Scientist: The target is Ubiquitin-related modifier 1, with this sequence: MSDAAKGAAGPTIPITIEFTGGLELLFGNERKHKVSLPASMEDGNPTNIAYLLPYLVDNLMQDQRKEMFIMEDNVRPGILVLINDADWELEGEEKYELQAGDNIVFVSTLHGG

The starting binder is an antibody Fv: VH: DVQLQESGPSLVKPSQTLSLTCSVTGDSITNGLWSWIRKFPGNRLEYMGYVIGPGVTFYNPSLKSRISITRDTSKNQYYLDLNSVTTEDTATYYCANENFDYWGQGTLVTVSA VL: DIVLTQSPATLSVTPGNSVSLSCRASQSIILLLHWYQQKSHESPRLLIKAASERVSGIPSRFSGSGSGTDFTLSINSVETEDFGMYFCQQSFQKPPTFGGGTKLEIK

In silico complex, binder last:
Amino acid sequence: MSDAAKGAAGPTIPITIEFTGGLELLFGNERKHKVSLPASMEDGNPTNIAYLLPYLVDNLMQDQRKEMFIMEDNVRPGILVLINDADWELEGEEKYELQAGDNIVFVSTLHGG
Amino acid sequence: DVQLQESGPSLVKPSQTLSLTCSVTGDSITNGLWSWIRKFPGNRLEYMGYVIGPGVTFYNPSLKSRISITRDTSKNQYYLDLNSVTTEDTATYYCANENFDYWGQGTLVTVSA
Amino acid sequence: DIVLTQSPATLSVTPGNSVSLSCRASQSIILLLHWYQQKSHESPRLLIKAASERVSGIPSRFSGSGSGTDFTLSINSVETEDFGMYFCQQSFQKPPTFGGGTKLEIK
């Protein structure tokens, strides 16, 4: 299931992803996921949240309703993103460069029930 | 089971600050998101804002800079301050958890001279 | 802000009959529409989440349907304890918004 990073160029970074507020339903009802990402993208730039978003859809999402999580290449407008307990708006949003040990939380605020 | 209970004054004069407390038992307010909602005479509900456990807030733009939501994690309480109230702020105020499956009983606050 | 329009404003029904309550959104909210019941002097109670998912403990006579902009709450064989206000609420974008409500009352 987990793909070993043997085909990835260069170092990887471990991060923790959390889904709550109902989003966990899209991801097998599992709140916490540990993943290893390449530290740099193919273009040489540091891996950021804009890279992370499609990665989560392609590799972790088990529900076909992608629009409940991503719309127009970014999180749905009602989703709150926390980077290490801080609102991502304070950290550069999708351009935030991921660091080893980061905890990224996605919350669908007011996802009823 | 989570329980929420609002407390505070039932009568506030115009131009003053409305201040309410939500006391939470059965869960830590450091977990997830905690909301304030109000219901006006005539059954109109308005979402006011939230605080997420780390202290990140969102405020409905309709309330502009009049609203402040804060917390005291040692008491497991979070608070609503609404500045410069008018009679149009007369409503029943509710606190609620992240998924809106637990609400406080509601407290009627009347703004009157 | 996303406006939710509920109709009818008041629905009078004899217990035992079935009813449908409408909620229409001003733009697509996909399926992120939730239904609440509120009886006099009580807090709102979540009935249906995500258009059609009944919350645990809610009687099977309650059901929800719809997607996009048009949503329906159905109550099959209304019981006397069902009278009260019903609200829809969207969680598609911030701020969350509520419909104006439908009052279900005894005929």
């Amino acid at each position: 299931m987990s793909d070993a990073a043997k085909g990835a160029a260069g170092p990887t970074i471990p991060i923790t992803i959390e889904f709550t507020g109902g989003l966990e339903l899209l991801f097998g009802n599992e709140r916490k996921h540990k993943v290893s990402l390449p530290a740099s993208m193919e273009d040489g730039n540091p891996t950021n949240i804009a890279y992370l978003l499609p990665y989560l859809v392609d590799n972790l999402m088990q529900d076909q309703r992608k629009e409940m999580f991503i719309m127009e290449d970014n999180v749905r407008p009602g989703i709150l993103v926390l980077i290490n307990d801080a609102d991502w708006e304070l950290e550069g949003e999708e351009k935030y460069e991921l660091q080893a040990g980061d905890n990224i939380v996605f919350v669908s605020t007011l996802h009823g029930g | 089971d989570v329980q929420l209970q609002e407390s505070g004054p039932s009568l506030v004069k115009p131009s003053q600050t409305l201040s309410l407390t939500c006391s939470v038992t059965g869960d830590s307010i450091t977990n997830g998101l905690w909301s304030w909602i109000r219901k006006f005479p005539g059954n109109r509900l308005e979402y006011m804002g939230y605080v997420i456990g780390p202290g990140v807030t969102f405020y409905n733009p309709s309330l502009k800079s009049r609203i402040s939501i804060t917390r005291d994690t040692s008491k497991n309480q979070y608070y609503l301050d609404l500045n410069s109230v008018t009679t149009e702020d007369t409503a029943t105020y509710y606190c609620a958890n992240e998924n809106f499956d637990y609400w406080g009983q509601g407290t009627l606050v009347t703004v009157s001279a | 802000d996303i406006v939710l329009t509920q109709s009818p404003a008041t629905l009078s029904v004899t217990p035992g009959n079935s009813v449908s309550l409408s909620c229409r959104a001003s733009q697509s909210i996909i399926l992120l529409l939730h239904w609440y019941q509120q009886k006099s002097h009580e807090s709102p109670r979540l009935l249906i989440k995500a258009a059609s998912e009944r919350v645990s403990g809610i009687p099977s006579r309650f059901s929800g349907s719809g997607s996009g902009t048009d949503f329906t709450l159905s109550i099959n064989s209304v019981e006397t304890e069902d009278f009260g206000m019903y609200f829809c609420q969207q969680s598609f974008q911030k701020p969350p918004t509520f419909g104006g409500g439908t009052k279900l009352e005894i005929k």

Where do they meet?

Colleague: I'll mark heavy-chain residues HC and light-chain residues LC, numbered sequentially along each chain. The structures and binding effects that follow may be plausible, but all are computed, not measured.

The HC lies against the target's strand residues Leu80 and Leu82 and reaches its loop at Gly21. LC CDR1 covers the target's helical Glu67 and Met68, while LC CDR3 follows its loop from Arg76 to Gly78. The target's tail, Thr109 to Gly113, runs between the two chains.

Scientist: The first round puts leucine in place of LC Pro95, a CDR3 residue with no steady target contact. What happens?

Colleague: The design ranks better and becomes the baseline. Leucine makes no lasting contact either, but neighboring LC Lys94 now rests against the target's Gly78 and Leu80, while some contacts with its Arg65, Leu110 and Gly112 disappear. Removing proline's backbone constraint may let the loop settle differently.

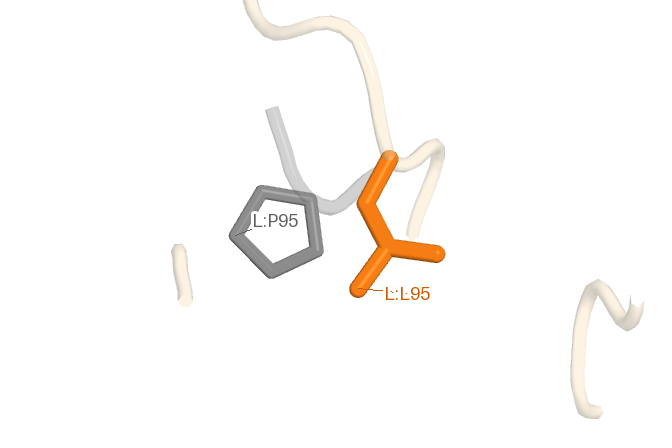
Leucine in place of LC Pro95, with the old side chain gray and the new one orange; target residues, blue in close-ups, are too distant to appear here. Only one of the repeated predictions is pictured each time, with dashes for its possible hydrogen bonds; only those that persist from model to model count as bonds in the text.

Scientist: What about tyrosine in place of HC Asn31, in CDR1, which has no stable contact with the target?

Colleague: Predicted affinity holds about level, so the edit is dropped. LC His34 gains a hydrogen bond to the backbone of the target's Leu110, but the tyrosine itself finds no partner.

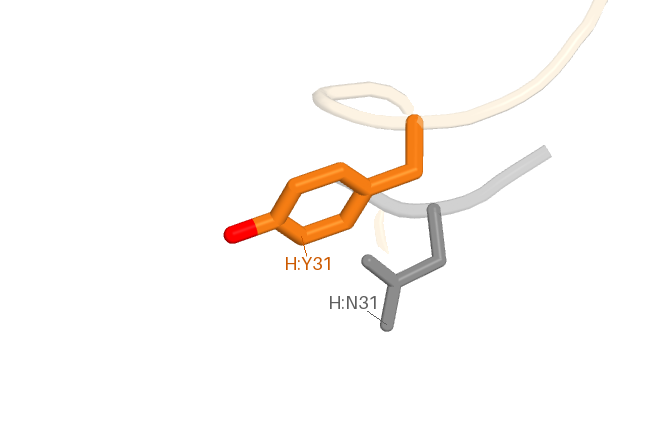
Tyrosine in place of HC Asn31, with no target residue near enough to draw.

Scientist: HC Phe100, in CDR3, touches the target's His111. How does methionine in its place fare?

Colleague: It ranks about the same, and phenylalanine stays. Methionine has no consistent contact, HC Ile52 leaves the target's Val107, and HC Glu98 loses its salt bridge to the target's Arg31. The contacts don't explain why these losses cost so little.

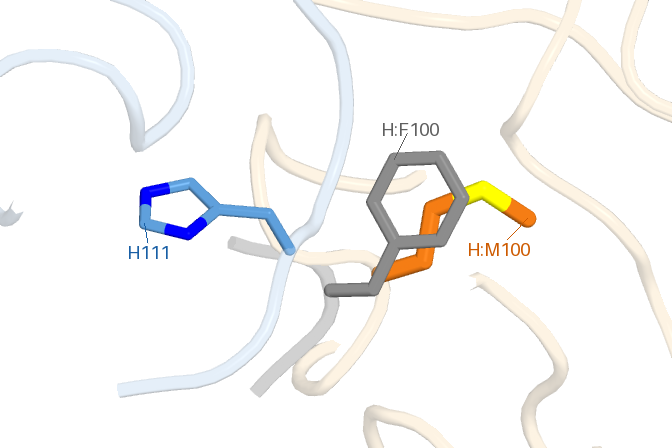
Methionine in place of HC Phe100, with the target's His111.

Scientist: LC Ser91, in CDR3, hydrogen-bonds through its backbone to the target's Arg76. What does tyrosine in its place do?

Colleague: The modelled interaction gets weaker, so serine is retained. The backbone bond survives, and the ring adds contact with the target's Thr109 and Leu110. Perhaps so much bulk fits awkwardly beside the tail; touching more of the target need not mean fitting it better.

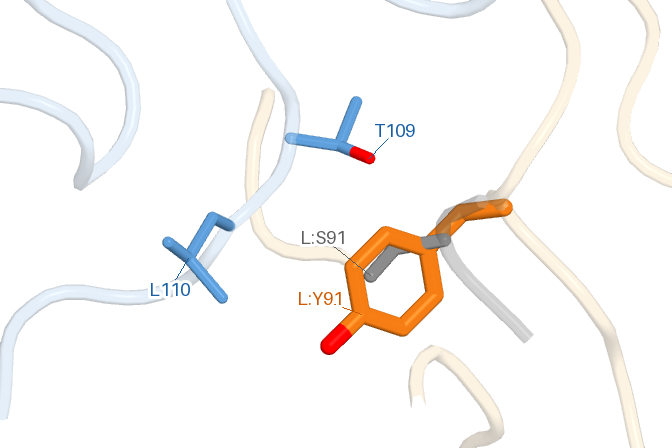
Tyrosine in place of LC Ser91, with the target's Thr109 and Leu110.

Scientist: Next is aspartate in place of HC Glu98, in CDR3. What is the glutamate doing?

Colleague: It touches the target's Gly21, bonds to that residue's backbone and forms a salt bridge with the target's Arg31, but it also sits near the target's like-charged Glu24. The calculation has no real preference between the two acids, and the baseline stands. Aspartate loses the hydrogen bond but keeps the Gly21 contact and both charged neighbors, so the electrostatic balance probably changes little.

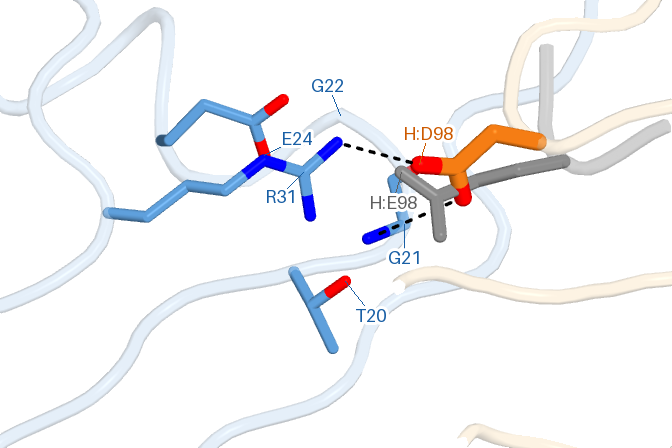
Aspartate in place of HC Glu98, with target residues including Gly21, Glu24 and Arg31.

Scientist: This round combines glycine in place of LC Ile30 with leucine in place of LC Phe92. What do the originals touch?

Colleague: LC Ile30 lies against the target's Glu67 and Met68. LC Phe92 covers the target's Met71, Arg76 and Pro77, and its backbone bonds to Arg76 and Gly78 there. The pair ranks worse and is discarded. Glycine makes no steady contact, leucine keeps only Met71 and the Gly78 bond, and LC Lys94 leaves the target's Leu80. Lost packing is a likely cause, though this round cannot divide the blame.

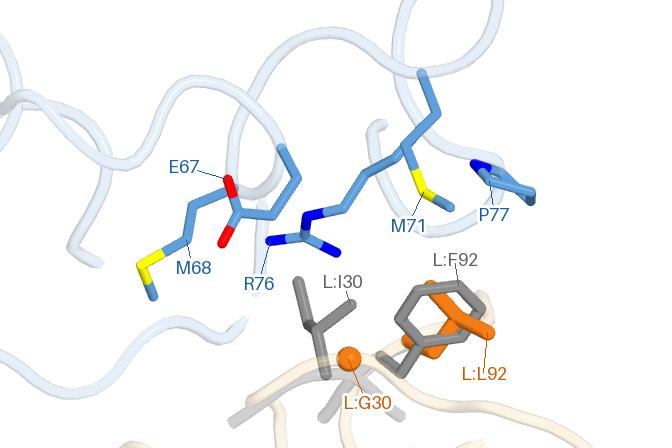
Glycine in place of LC Ile30 and leucine in place of LC Phe92, with the target's Glu67, Met68, Met71, Arg76 and Pro77.

Scientist: And asparagine in place of LC Phe92 alone, starting from those same contacts?

Colleague: Predicted affinity falls, and phenylalanine remains. Asparagine keeps only the backbone bond to the target's Gly78. Elsewhere, HC Ile52 reaches the target's Leu80, but links to its Arg31 and Met68 are lost. Both replacements give up contact with the target's Arg76 and Pro77, suggesting that this patch suits a broad aromatic face.

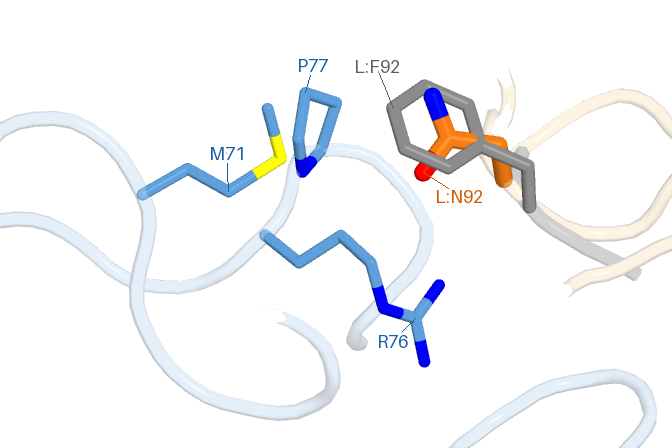
Asparagine in place of LC Phe92, with the target's Met71, Arg76 and Pro77.

Scientist: Back to HC Glu98, beside the target's Gly21, Glu24 and Arg31. What comes of leucine in its place?

Colleague: Leucine is favored by the calculation and joins the baseline. Its backbone bonds to the target's His111, HC Asn99 takes over the contact and hydrogen bond with the target's Gly21, and HC Pro54 meets the target's Leu82. Relieving repulsion from Glu24, together with these rearrangements, may outweigh the lost salt bridge. That would fit aspartate, which keeps the charge and gains nothing.

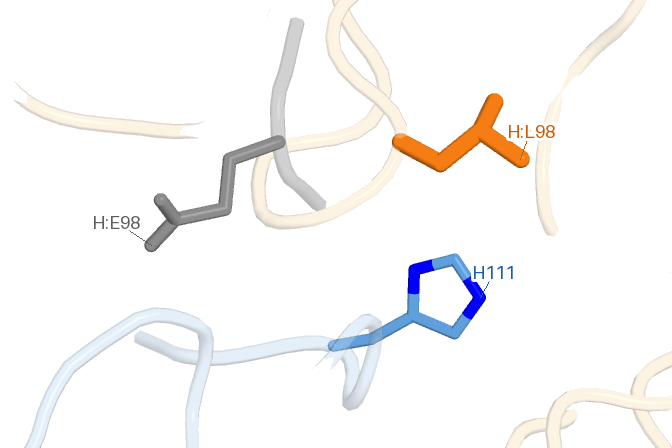
Leucine in place of HC Glu98, with the old binder laid onto the new pose and the target's His111 shown.

Scientist: How about arginine in place of HC Thr30, a CDR1 residue that doesn't engage the target?

Colleague: The ranking barely moves, so threonine stays. Even with its longer reach, arginine finds no steady partner.

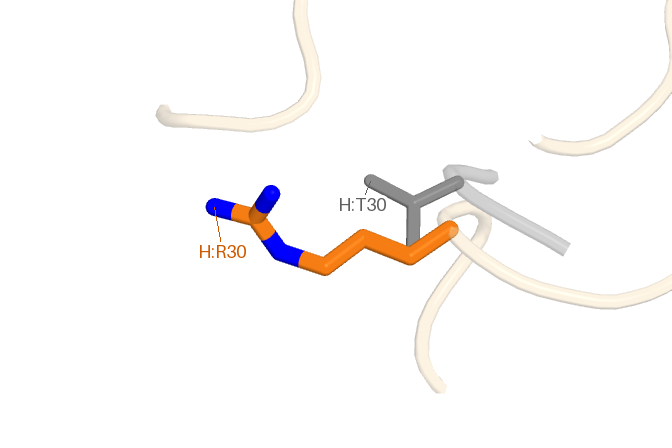
Arginine in place of HC Thr30, with no target residue within drawing range.

Scientist: HC Tyr50, in CDR2, only grazes the target's Leu80. What if arginine takes its place?

Colleague: That edit is expected to reduce affinity and is left behind. Arginine makes no lasting contact. HC Asn99 stops resting on the target's Gly21, LC Tyr36 loses its hydrogen bond to the target's His111, and LC Glu53 loses its salt bridge to the target's Arg65. A charge beside this hydrophobic strand may unsettle the wider interface.

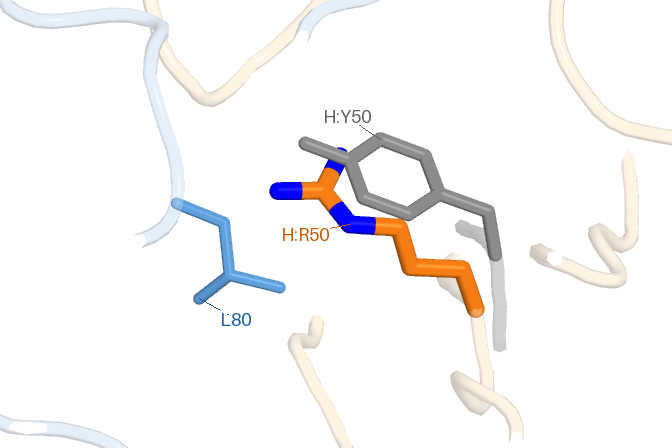
Arginine in place of HC Tyr50, with the target's Leu80.

Scientist: LC Leu32, in CDR1, leans against the target's Arg76. What does aspartate in its place bring?

Colleague: Predicted affinity falls sharply, and leucine is kept. Aspartate does form a salt bridge with Arg76, but neighboring LC Leu31 loses the target's Met68. Stripping water from a carboxylate is costly, and the bridge probably cannot repay both that and the lost nonpolar contact.

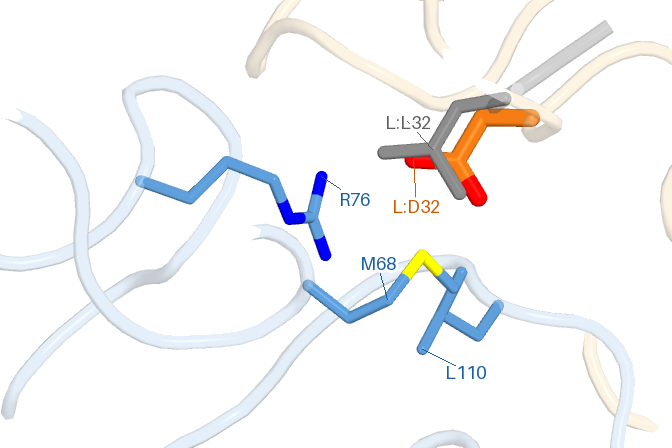
Aspartate in place of LC Leu32, with the target's Met68, Arg76 and Leu110.

Scientist: What about glutamate in place of LC His34, which touches the target's His111 from the end of CDR1?

Colleague: The modelled interaction gets stronger, making this the new baseline. In this round glutamate has no steady contact. LC Pro96 takes over from LC Ser91 against the target's Thr109, while HC Leu98 and LC Tyr36 lose their hydrogen bonds to the target's His111. These changes offer no clear reason for the gain.

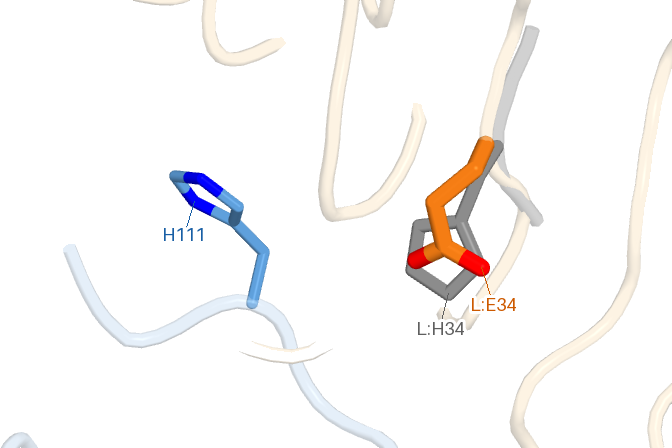
Glutamate in place of LC His34, with the target's His111.

Scientist: Now arginine in place of HC Thr30 comes with tyrosine in place of HC Asn31. The threonine still has no partner, while the asparagine now hydrogen-bonds to the target's Arg31. What is the result?

Colleague: The pair ranks about level with the baseline and isn't carried forward. Neither new residue engages the target, which suggests that the lost hydrogen bond is worth little.

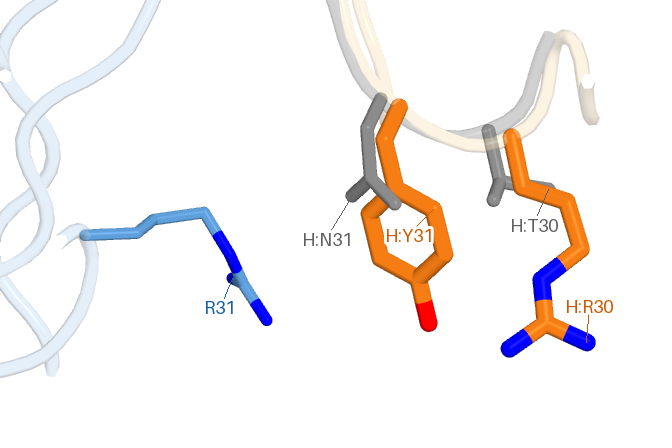
Arginine in place of HC Thr30 and tyrosine in place of HC Asn31, with the target's Arg31.

Scientist: And arginine in place of that uninvolved HC Thr30 by itself, on this baseline?

Colleague: Predicted affinity is essentially unchanged, and so the baseline holds. Arginine again makes no stable contact, so the position probably lies outside the working interface.

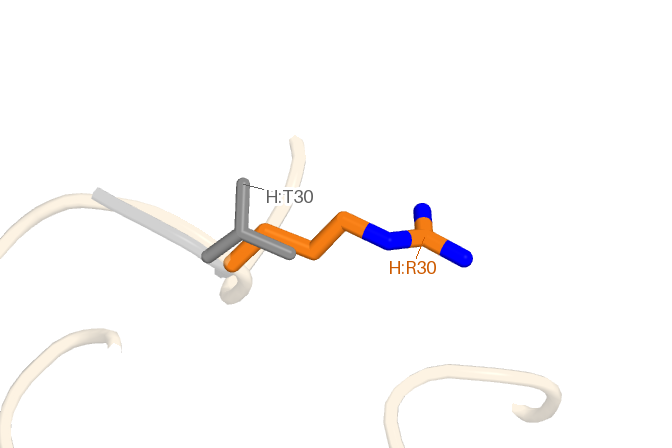
Arginine in place of HC Thr30, with no target residue close enough to show.

Scientist: Another round pairs arginine in place of HC Asn99 with leucine in place of LC Pro96. Where do those CDR3 residues sit?

Colleague: HC Asn99 touches the target's Gly21, hydrogen-bonds to the target backbone at Gly21, Ser108 and Leu110, and pairs backbone to backbone with its Gly112. LC Pro96 rests on the target's Thr109. Together the edits are expected to enhance affinity, and both are kept.

Arginine retains the Gly112 bond, stretches along the target's Gly22 and Leu25, hydrogen-bonds to its Asn29 and forms a salt bridge with its Glu24. Leucine still touches Thr109. Other HC residues gain contacts with the target's Gly21, Val107 and Thr109 while giving up some with its Leu80, Leu82 and Asp85. Complementing Glu24 is a plausible explanation, but neither edit appears alone, so the credit stays with the pair.

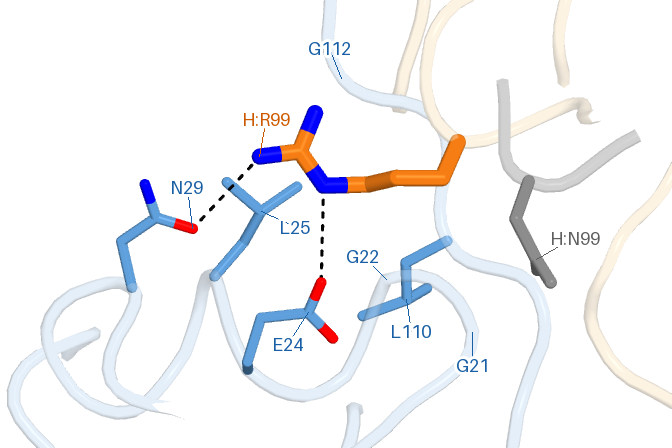
Arginine in place of HC Asn99, with target residues including Gly22, Glu24, Leu25, Asn29 and Gly112.

Scientist: Which design comes out best overall?

Colleague: That last baseline, which ranks far better than the start: VH: DVQLQESGPSLVKPSQTLSLTCSVTGDSITNGLWSWIRKFPGNRLEYMGYVIGPGVTFYNPSLKSRISITRDTSKNQYYLDLNSVTTEDTATYYCANLRFDYWGQGTLVTVSA VL: DIVLTQSPATLSVTPGNSVSLSCRASQSIILLLEWYQQKSHESPRLLIKAASERVSGIPSRFSGSGSGTDFTLSINSVETEDFGMYFCQQSFQKLLTFGGGTKLEIK

It carries leucine in place of HC Glu98, arginine in place of HC Asn99, glutamate in place of LC His34, and leucines in place of LC Pro95 and LC Pro96. Its interface is predicted with confidence, and here LC Glu34 does hydrogen-bond to the target's His111, as do LC Tyr36 and LC Gln89.

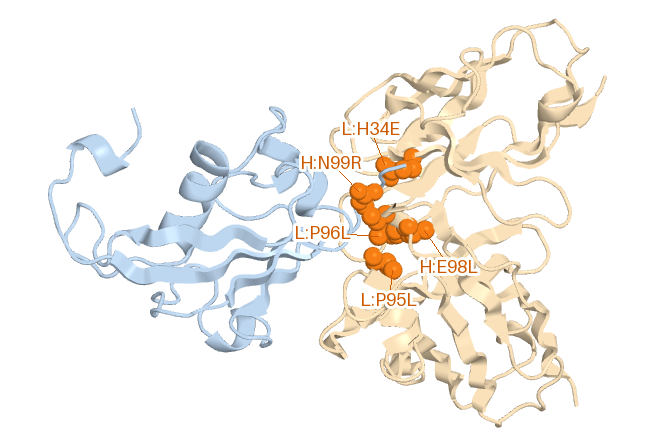
The whole final complex, with the target pale blue, the binder pale orange and the side chains that differ from the start as orange spheres.

Scientist: So what does this target want from a binder?

Colleague: Near the target's Glu24, the predictions favor uncharged leucine over an acid at HC 98, and arginine at HC 99, at least alongside leucine at LC 96. Across the target's Met68, Met71, Arg76 and Pro77, they favor nonpolar cover: leucine at LC 32, an aromatic ring at LC 92 and possibly isoleucine at LC 30. They also prefer glutamate at LC 34, beside the target's His111, and leucine over proline at LC 95, probably for loop shape.

They argue against a bulky ring at LC 91, arginine at HC 50 and, most strongly, aspartate at LC 32, despite its salt bridge. Larger side chains at HC 30 and HC 31 bring no predicted gain.